Scientist: The target is a Rho termination factor N-terminal domain-containing protein from Hyphomicrobiales: MSRYTVEITNGTATDAQGTIGYDPPLRTFFLQGFPHPKTDECALWFGTFLEEFLTLESIIKTARAQGYEVRGLKREMILAMLNEAGPPHPPSLGERLGIVR

The starting antibody Fv, with heavy (HC) and light (LC) chains each numbered sequentially, is: VH: EVQLVESGGGLVQPGGSLRLSCAASGFTLRKYIMHWVRQAPGKGLEWVAYIVVAIGDAYYADSVKGRFTISADTSKNTAYLQMNSLRAEDTAVYYCARSDLNDRYLRRAIQYWGQGTLVTVSS VL: DIQMTQSPSSLSASVGDRVTITCRASQSFRGPLAWYQQKPGKAPKLLIYSTTKLQSGVPSRFSGSRSGTDFTLTISSLQPEDFATYYCQQLDFSPYLTFGQGTKVEIK

The two are predicted to dock like this:
Amino acid sequence: MSRYTVEITNGTATDAQGTIGYDPPLRTFFLQGFPHPKTDECALWFGTFLEEFLTLESIIKTARAQGYEVRGLKREMILAMLNEAGPPHPPSLGERLGIVR
Amino acid sequence: EVQLVESGGGLVQPGGSLRLSCAASGFTLRKYIMHWVRQAPGKGLEWVAYIVVAIGDAYYADSVKGRFTISADTSKNTAYLQMNSLRAEDTAVYYCARSDLNDRYLRRAIQYWGQGTLVTVSS
Amino acid sequence: DIQMTQSPSSLSASVGDRVTITCRASQSFRGPLAWYQQKPGKAPKLLIYSTTKLQSGVPSRFSGSRSGTDFTLTISSLQPEDFATYYCQQLDFSPYLTFGQGTKVEIK
Repeated sequence: MSRYTVEITNGTATDAQGTIGYDPPLRTFFLQGFPHPKTDECALWFGTFLEEFLTLESIIKTARAQGYEVRGLKREMILAMLNEAGPPHPPSLGERLGIVR
Repeated sequence: EVQLVESGGGLVQPGGSLRLSCAASGFTLRKYIMHWVRQAPGKGLEWVAYIVVAIGDAYYADSVKGRFTISADTSKNTAYLQMNSLRAEDTAVYYCARSDLNDRYLRRAIQYWGQGTLVTVSS
Repeated sequence: DIQMTQSPSSLSASVGDRVTITCRASQSFRGPLAWYQQKPGKAPKLLIYSTTKLQSGVPSRFSGSRSGTDFTLTISSLQPEDFATYYCQQLDFSPYLTFGQGTKVEIK
């Protein structure tokens, strides 16, 4: 699982220790930010379901639609995550049968 | 009620093979991650393998990679651990276990455990 | 791989004592931790998930917390049934799900 520190803003607050990465067991990009001070539960946590975000672009677009901007995503980070994700996977048996998602 | 029942443990010589089974009831395997976790006599817990049943992707500890294979048969609601090229250090109680796939809070935390099956690798 | 180091390895305590067990991660990570209880001859039992959340049926004397790379399990008033071995498990570094080496709590 790759992880990179990024800055995430919701327009009024900024999390300078936000996390973006790729989760191979779930085959998804993920984004975490704004942890609760006592529990570490993130107010922003995308990419927690099987194959939820198959592309980096889709998770960034979804975050923006909910008012979050991701900053500091460098070329090296992007290339590393895309390499870890690899080529698009064919639909799993569960997807083909409609059991997952 | 969720239940996991392991079977197939026993005495085997070094270099031998053994297949463990984990019969599941009270849930459908497809929605979960199935684990094998082992505990050598007097030692701590060691994660061995897990399978993301919905997609068939399996992951292994370095100590067993290339020798052990985890699998699941959804038609029998049963997970398996095929153990080949067994060594004395593989002697342990083997637990079958289940964790959630899509629950962000319970994710990979092992909520359900079997009672274990003993594998002894000895001459 | 991230490694989890528990301390102490063992401790002796009396009924009613406050017991604290620490699990330290070898690296910083923003992920959750689980705690398990195991009694001799039994399978482990989930106590705490998501660092601080009590599993259903677990008494409120158990609590979990985090400070940086240090995770703590606390038993506020030790009971006779709490004499067991306790394990932490990190859940965020896939594919490896690393357990701590365990802490044995014994009767004094």

Colleague: All structures and outcomes here are computed, not measured.

Scientist: HC Arg30 grazes target Leu93, HC Tyr59 rests on target Pro25, and HC Arg104 lies against target Trp45 and Thr48, hydrogen-bonding to the tryptophan's backbone. How does a candidate with HC Arg30Gln, Tyr59Ser and Arg104Asn compare with its parent, the starting design?

Colleague: Its predicted affinity falls far short. No reliable pose emerges, so lost packing from the shorter side chains is only a possible cause.

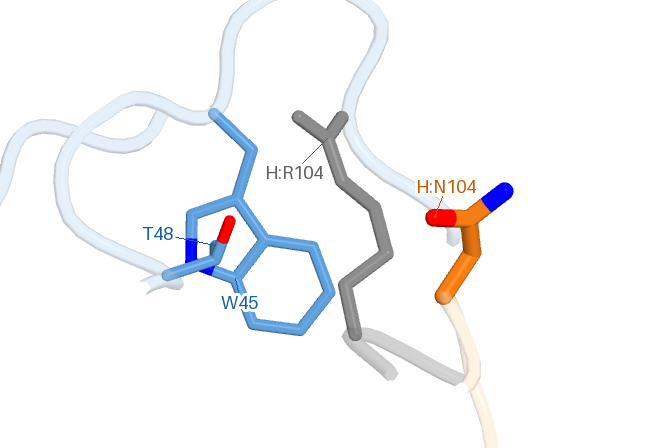
HC Arg104Asn overlaid on the parent's pose, with the old side chain gray, the new one orange, and target Trp45 and Thr48 blue. Only one of the repeated predictions is pictured each time, with dashes for its possible hydrogen bonds; a bond that most other predictions lack is treated as absent in the text.

Scientist: Assume HC Tyr59Gln and Arg104Leu come with LC Asp92Arg, where the aspartate forms a salt bridge with target Arg3. Is binding predicted to drop?

Colleague: Yes, sharply, and the pose is uncertain. Arginine might repel target Arg3, but either HC swap could also be responsible.

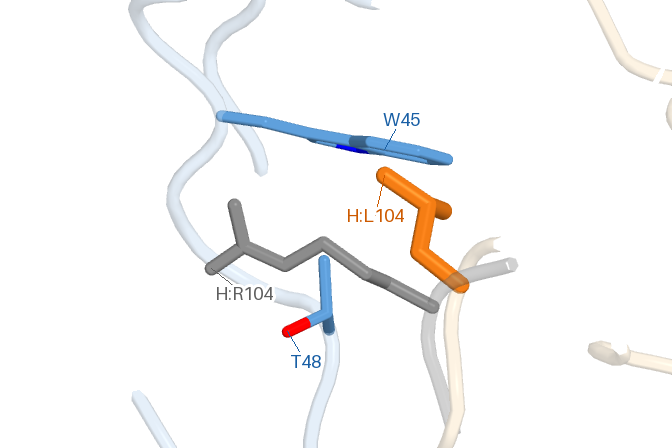
HC Arg104Leu overlaid on the parent's pose, beside target Trp45 and Thr48.

Scientist: LC Lys53 pairs with target Glu41, and LC Phe93 leans on target Arg3. How do LC Lys53Tyr and Phe93Gln, with HC Tyr59Leu, affect the bound state?

Colleague: It is predicted to be greatly destabilised, with no dependable pose. Losing HC Tyr59 is common to these candidates, which suggests its ring matters without proving it.

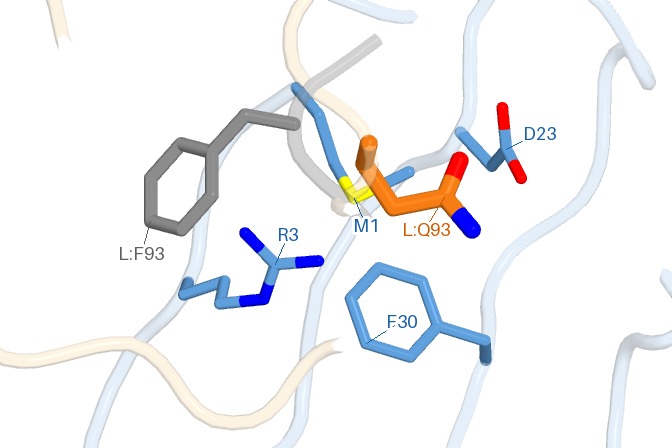
LC Phe93Gln overlaid on the parent's pose, near target Met1, Arg3 and Asp23.

Scientist: HC Ile33 has no steady contact with the target. Does binding rise after HC Ile33Tyr?

Colleague: Yes, predicted binding rises, and this becomes the parent. The tyrosine only brushes target Pro25 and Leu26. Elsewhere, LC Pro32 meets target Trp45, LC Thr52 meets target Thr39, and LC Ser94 trades a hydrogen bond with target Met1 for one with Asp23. The larger ring may help by adjusting how the antibody sits.

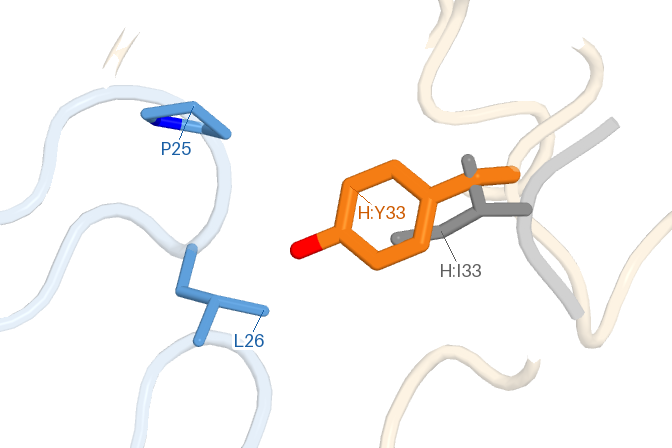
HC Ile33Tyr beside target Pro25 and Leu26.

Scientist: HC Asp103 and LC Phe29 lack steady contacts, while LC Asp92 bonds to target Arg3 and Gln32. Is HC Asp103Leu with LC Phe29Arg and Asp92Ile expected to enhance or reduce affinity?

Colleague: It is expected to reduce it. The leucine reaches target Leu26, Trp45 and Thr48, and the isoleucine also meets Trp45, but HC Leu101 and Asn102 lose contacts with target Leu50. The new arginine hydrogen-bonds to target Thr19 yet sits near Arg3 just as the aspartate's countercharge disappears, which may be costly.

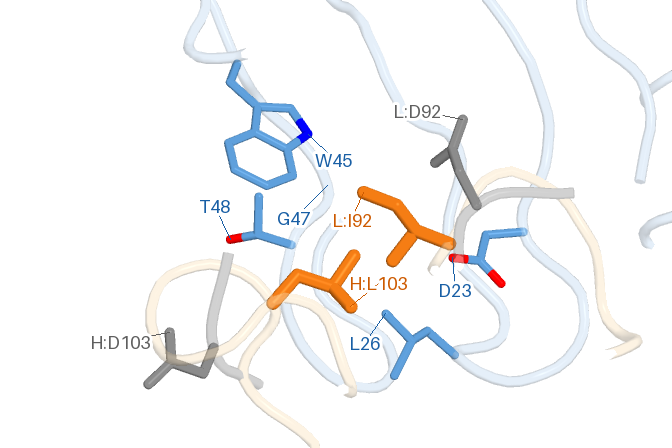
HC Asp103Leu and LC Asp92Ile near target Leu26, Trp45 and Thr48, with the parent overlaid on the new pose.

Scientist: HC Ile55 touches target Arg27 and Leu50, and LC Phe93 still touches target Arg3. How does a candidate with HC Ile55Val, HC Asp103Leu and LC Phe93Asn compare with the parent?

Colleague: Their predicted affinities match closely, so the parent stays. Valine preserves the isoleucine's contacts and leucine finds the same patch, while asparagine lets go of target Arg3. The pose shifts, and gains and losses seem to cancel.

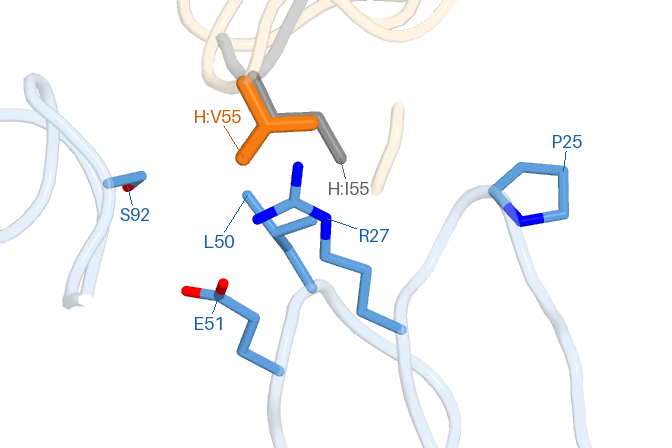
HC Ile55Val beside target Arg27 and Leu50.

Scientist: Suppose HC Asp103Leu alone replaces that unengaged aspartate. Is binding predicted to drop?

Colleague: No, it is predicted to stay level, and the swap is not kept. Leucine suits the nonpolar surfaces of target Leu26 and Trp45, and its backbone bonds to that of Thr48. However, the pose shifts, breaking the hydrogen bond from HC Asn102 to target Leu50 and salt bridges to target Asp23 and Asp15. That probably offsets the gain.

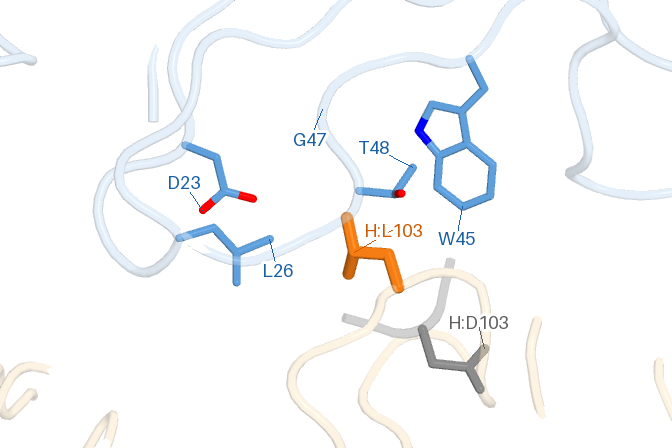
HC Asp103Leu near target Leu26, Trp45 and Thr48, with the parent overlaid on the new pose.

Scientist: HC Arg30 skims target Leu93 and Ile99. LC Arg30 bonds to target Asp15 and Gln17, and LC Asp92 to target Arg3 and Gln32. What does HC Arg30Ser with LC Arg30Phe and Asp92Ile do to the bound state?

Colleague: The modelled complex is destabilised. Phenylalanine contacts target Pro35 and bonds through its backbone to Arg3, but serine and isoleucine make only glancing contacts. The lost LC salt bridges may go uncompensated.

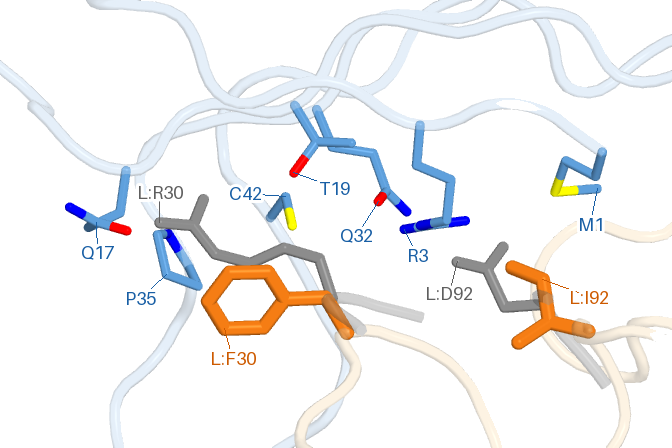
LC Arg30Phe and Asp92Ile near target Arg3, Gln17 and Pro35.

Scientist: HC Lys31 grazes target Ile99, HC Arg107 engages target Asp23 and Trp45, and LC Ser94 contacts target Asp23 and Pro25. Does binding rise after HC Lys31Phe, HC Arg107Lys and LC Ser94Phe?

Colleague: No, computed binding stays flat, and the parent stands. In a shifted pose, LC Phe94 covers target Met1, Pro24 and Pro25, while HC Phe31 finds no steady partner. The lysine loses the salt bridge to target Asp23 and approaches the positive Arg3, perhaps cancelling the added packing.

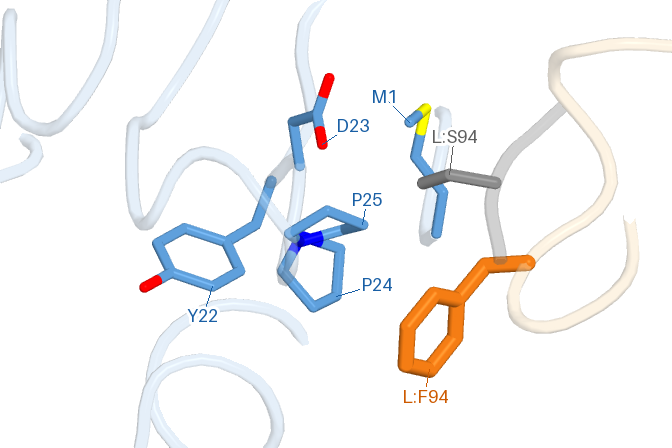
LC Ser94Phe beside target Met1, Pro24 and Pro25.

Scientist: HC Arg107 and LC Ser94 both bond to target Asp23, and LC Arg30 to target Asp15. Should HC Arg107Asn with LC Arg30Ser and Ser94Asn enhance or reduce affinity?

Colleague: The prediction is a reduction. LC Asn94 keeps the serine's contacts, but HC Asn107 disengages and LC Ser30 scarcely reaches target Arg3 and Asp40 as the pose moves. Removing both arginines with little in return is a plausible cause.

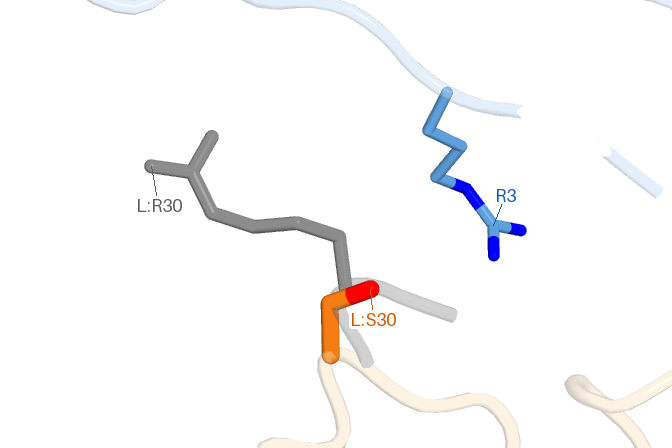
LC Arg30Ser near target Arg3, with the parent overlaid on the new pose.

Scientist: LC Arg30 also lies against target Gln17, Gln32 and Pro35. LC Pro32 touches target Trp45, LC Phe93 touches target Arg3, and LC Pro95 brushes target Pro25. How does a candidate with LC Arg30Phe, Pro32Lys, Phe93Asn and Pro95Val compare?

Colleague: It outperforms the parent in predicted affinity and replaces it. Phenylalanine rests against target Arg3 and Thr19, and asparagine hydrogen-bonds to Arg3. Lysine retains target Trp45 while adding a salt bridge and a hydrogen bond to Asp40, and valine fits against target Met1, Pro24 and Pro25. Charge pairing and nonpolar packing may both help, though no swap can be credited individually.

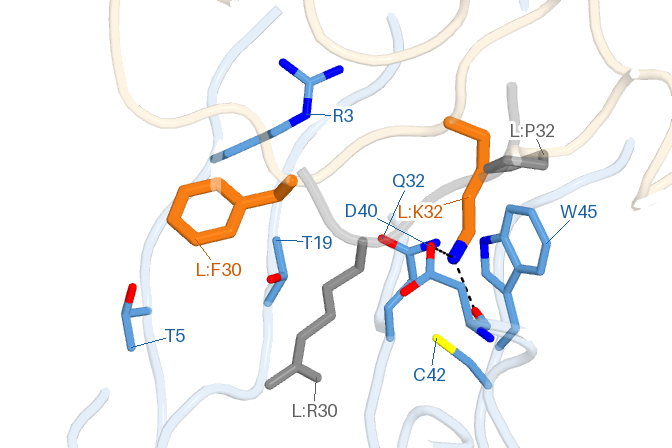
LC Arg30Phe and Pro32Lys near target Arg3, Thr19, Asp40 and Trp45.

Scientist: HC Asp57 forms a salt bridge with target Arg27. With HC Asp57Glu, is binding predicted to drop?

Colleague: Yes, it is predicted to drop. The bridge survives and HC Arg30 gains contact with target Val100, so the contacts don't explain the loss.

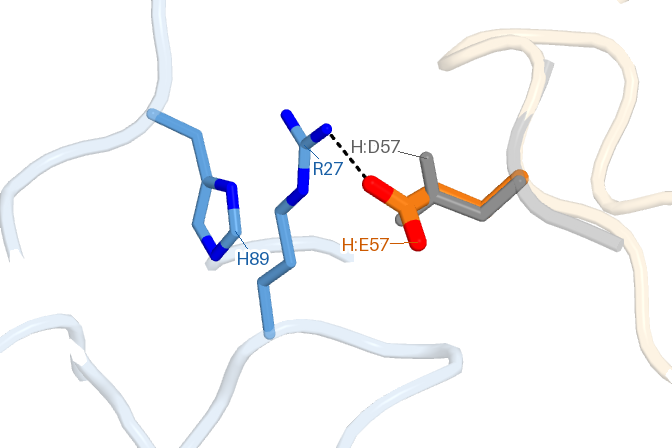
HC Asp57Glu beside target Arg27 and His89.

Scientist: HC Asp103 now grazes target Phe49, HC Arg107 holds target Asp23 and Trp45, and LC Phe29 remains unengaged. How do HC Asp103Leu, HC Arg107Asn and LC Phe29Arg affect the bound state?

Colleague: It is predicted to be stabilised, and all three carry forward. Leucine again joins target Leu26, Trp45 and Thr48, asparagine keeps Trp45 but not Asp23, and the new arginine brushes target Gln17. Each swap appears in an earlier candidate that brings no gain, so the benefit seems to depend on their combination or on the remodelled LC.

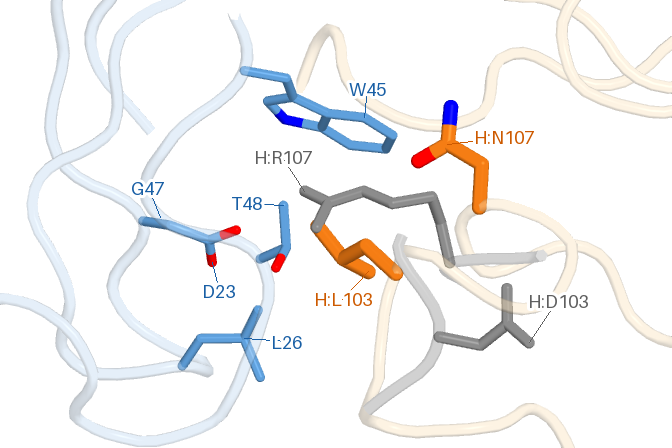
HC Asp103Leu and Arg107Asn near target Asp23, Leu26, Trp45 and Thr48.

Scientist: HC Val52 sits on target Pro25, HC Asn107 sits on target Trp45, and LC Thr52 hydrogen-bonds to the backbone of target Thr39. Does binding rise after HC Val52Thr, HC Asn107Leu and LC Thr52Val?

Colleague: No, predicted binding falls steeply. The new threonine bonds to the backbone of target Pro25, and leucine keeps Trp45. LC Val52, lacking a hydroxyl, only skims target Lys38 and Thr39. That lost hydrogen bond may matter, although the HC swaps could contribute.

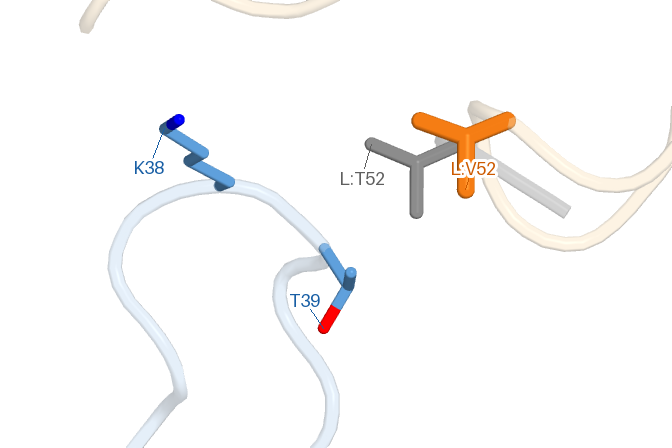
LC Thr52Val beside target Lys38 and Thr39.

Scientist: HC Ala58 makes no lasting target contact. Is HC Ala58Pro expected to enhance or reduce affinity?

Colleague: Neither is expected, and the parent stays. Proline makes no steady contact either, which probably explains the tolerance.

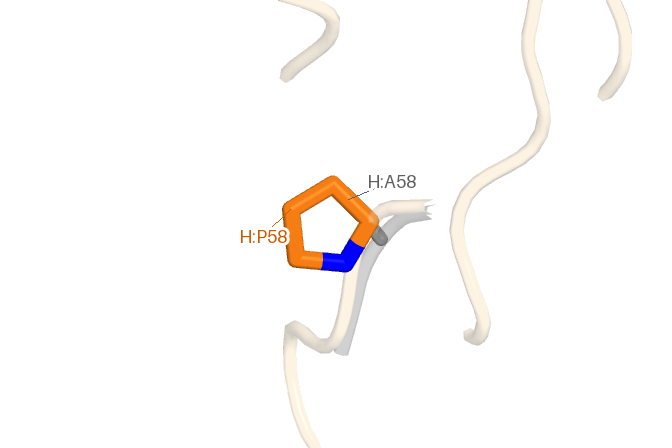
HC Ala58Pro, with no target residue close enough to draw.

Scientist: LC Asp92 holds target Arg3 through a salt bridge and a backbone hydrogen bond. How does LC Asp92Ile alone compare with the parent?

Colleague: It matches closely in predicted affinity and is not kept. Isoleucine settles against target Trp45, and LC Arg29 picks up target Asp15, Gln17 and Pro35. These gains may balance the loss of salt bridges to target Arg3, Asp23 and Asp40, so the aspartate appears replaceable in this parent.

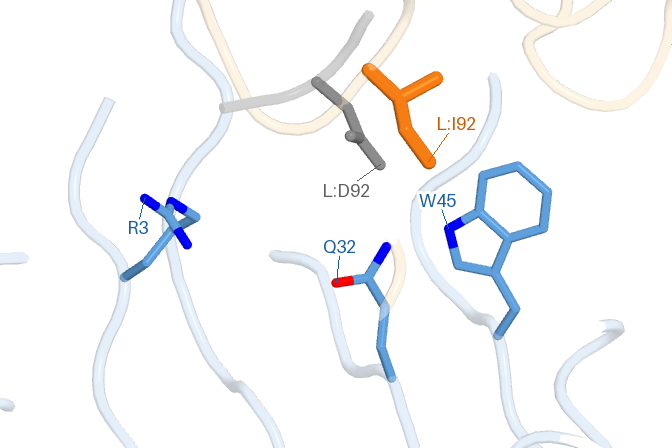
LC Asp92Ile near target Arg3, Gln32 and Trp45.

Scientist: HC Ile55 contacts target Arg27 and Leu50, HC Arg104 holds target Trp45 and Thr48, and LC Gly31 grazes target Arg3. Given HC Ile55Asp, HC Arg104Tyr and LC Gly31Gln, is binding predicted to drop?

Colleague: Yes, heavily, with no trustworthy pose. A charge beside target Leu50 could be unfavorable, as could losing the arginine's bond to the Trp45 backbone, but the effects can't be separated.

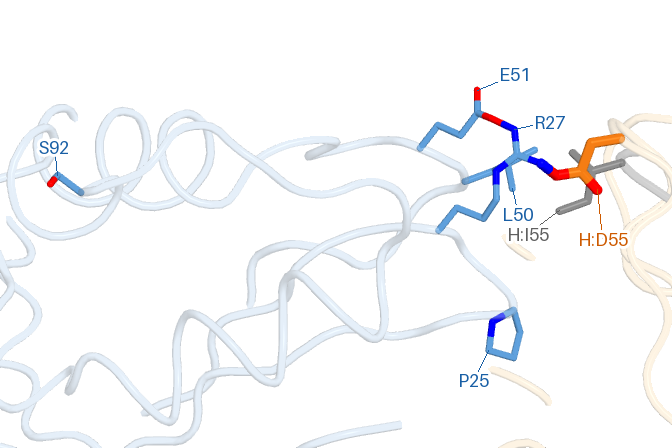
HC Ile55Asp near target Pro25, Arg27 and Leu50.

Scientist: HC Tyr33, Ile55 and Tyr59 line the target's Pro25 to Arg27 stretch, and LC Arg29 brushes target Gln17. What do HC Tyr33Ile, Ile55Trp and Tyr59Arg, with LC Arg29Lys, do to the bound state?

Colleague: It is strongly destabilised in the prediction. Tryptophan bonds to the backbone of target Pro25 and keeps Arg27, but loses Leu50. Arginine just reaches target Pro24, while isoleucine and lysine lack steady partners. The pose shifts, separating HC Tyr50 from target Pro25 and HC Asp57 from target Arg27, so disruption of this patch is a likely cause.

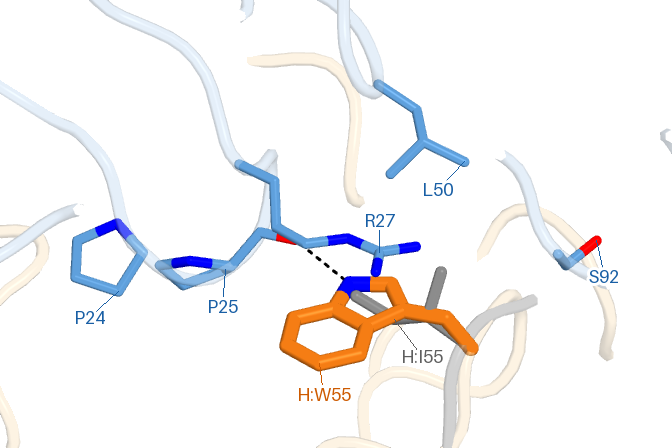
HC Ile55Trp near target Pro25, Arg27 and Leu50.

Scientist: Which design is best overall?

Colleague: The one carrying HC Ile33Tyr, Asp103Leu and Arg107Asn with LC Phe29Arg, Arg30Phe, Pro32Lys, Phe93Asn and Pro95Val. It has a confidently modelled interface and is predicted to bind far better than the start: VH: EVQLVESGGGLVQPGGSLRLSCAASGFTLRKYYMHWVRQAPGKGLEWVAYIVVAIGDAYYADSVKGRFTISADTSKNTAYLQMNSLRAEDTAVYYCARSDLNLRYLNRAIQYWGQGTLVTVSS VL: DIQMTQSPSSLSASVGDRVTITCRASQSRFGKLAWYQQKPGKAPKLLIYSTTKLQSGVPSRFSGSRSGTDFTLTISSLQPEDFATYYCQQLDNSVYLTFGQGTKVEIK

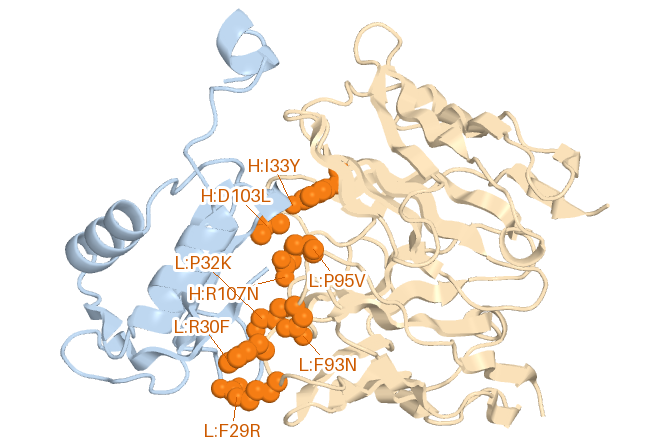
The final complex, with the target pale blue, the binder pale orange and side chains that differ from the start as orange spheres.

Scientist: What does this target want from a binder?

Colleague: The predictions favor aromatic and compact nonpolar side chains around target Pro25, supplied by HC Tyr50, Val52 and Tyr59 and LC Val95. Nearby HC Tyr33 comes from the only swap that helps on its own. They also favor aliphatic packing, with HC Ile55 against target Arg27 and Leu50 and, in suitable company, HC Leu103 against target Leu26, Trp45 and Thr48.

Around that core, they favor complementary charges: LC Lys32, Arg66 and Lys53 at target Asp40 and Glu41, HC Arg108 at target Asp23, and HC Asp57 at target Arg27. LC Asp92 pairs with target Arg3 but can be traded for other contacts. Hydrogen bonds to the target's backbone come from HC Arg104 at Trp45 and LC Thr52 at Thr39.

They argue against lengthening HC Asp57 to glutamate. Less certainly, because those swaps come in groups, they discourage replacing HC Tyr59, HC Arg104 or LC Thr52, putting an acid or a bulky ring at HC position 55, and giving up salt bridges without gaining contacts in return.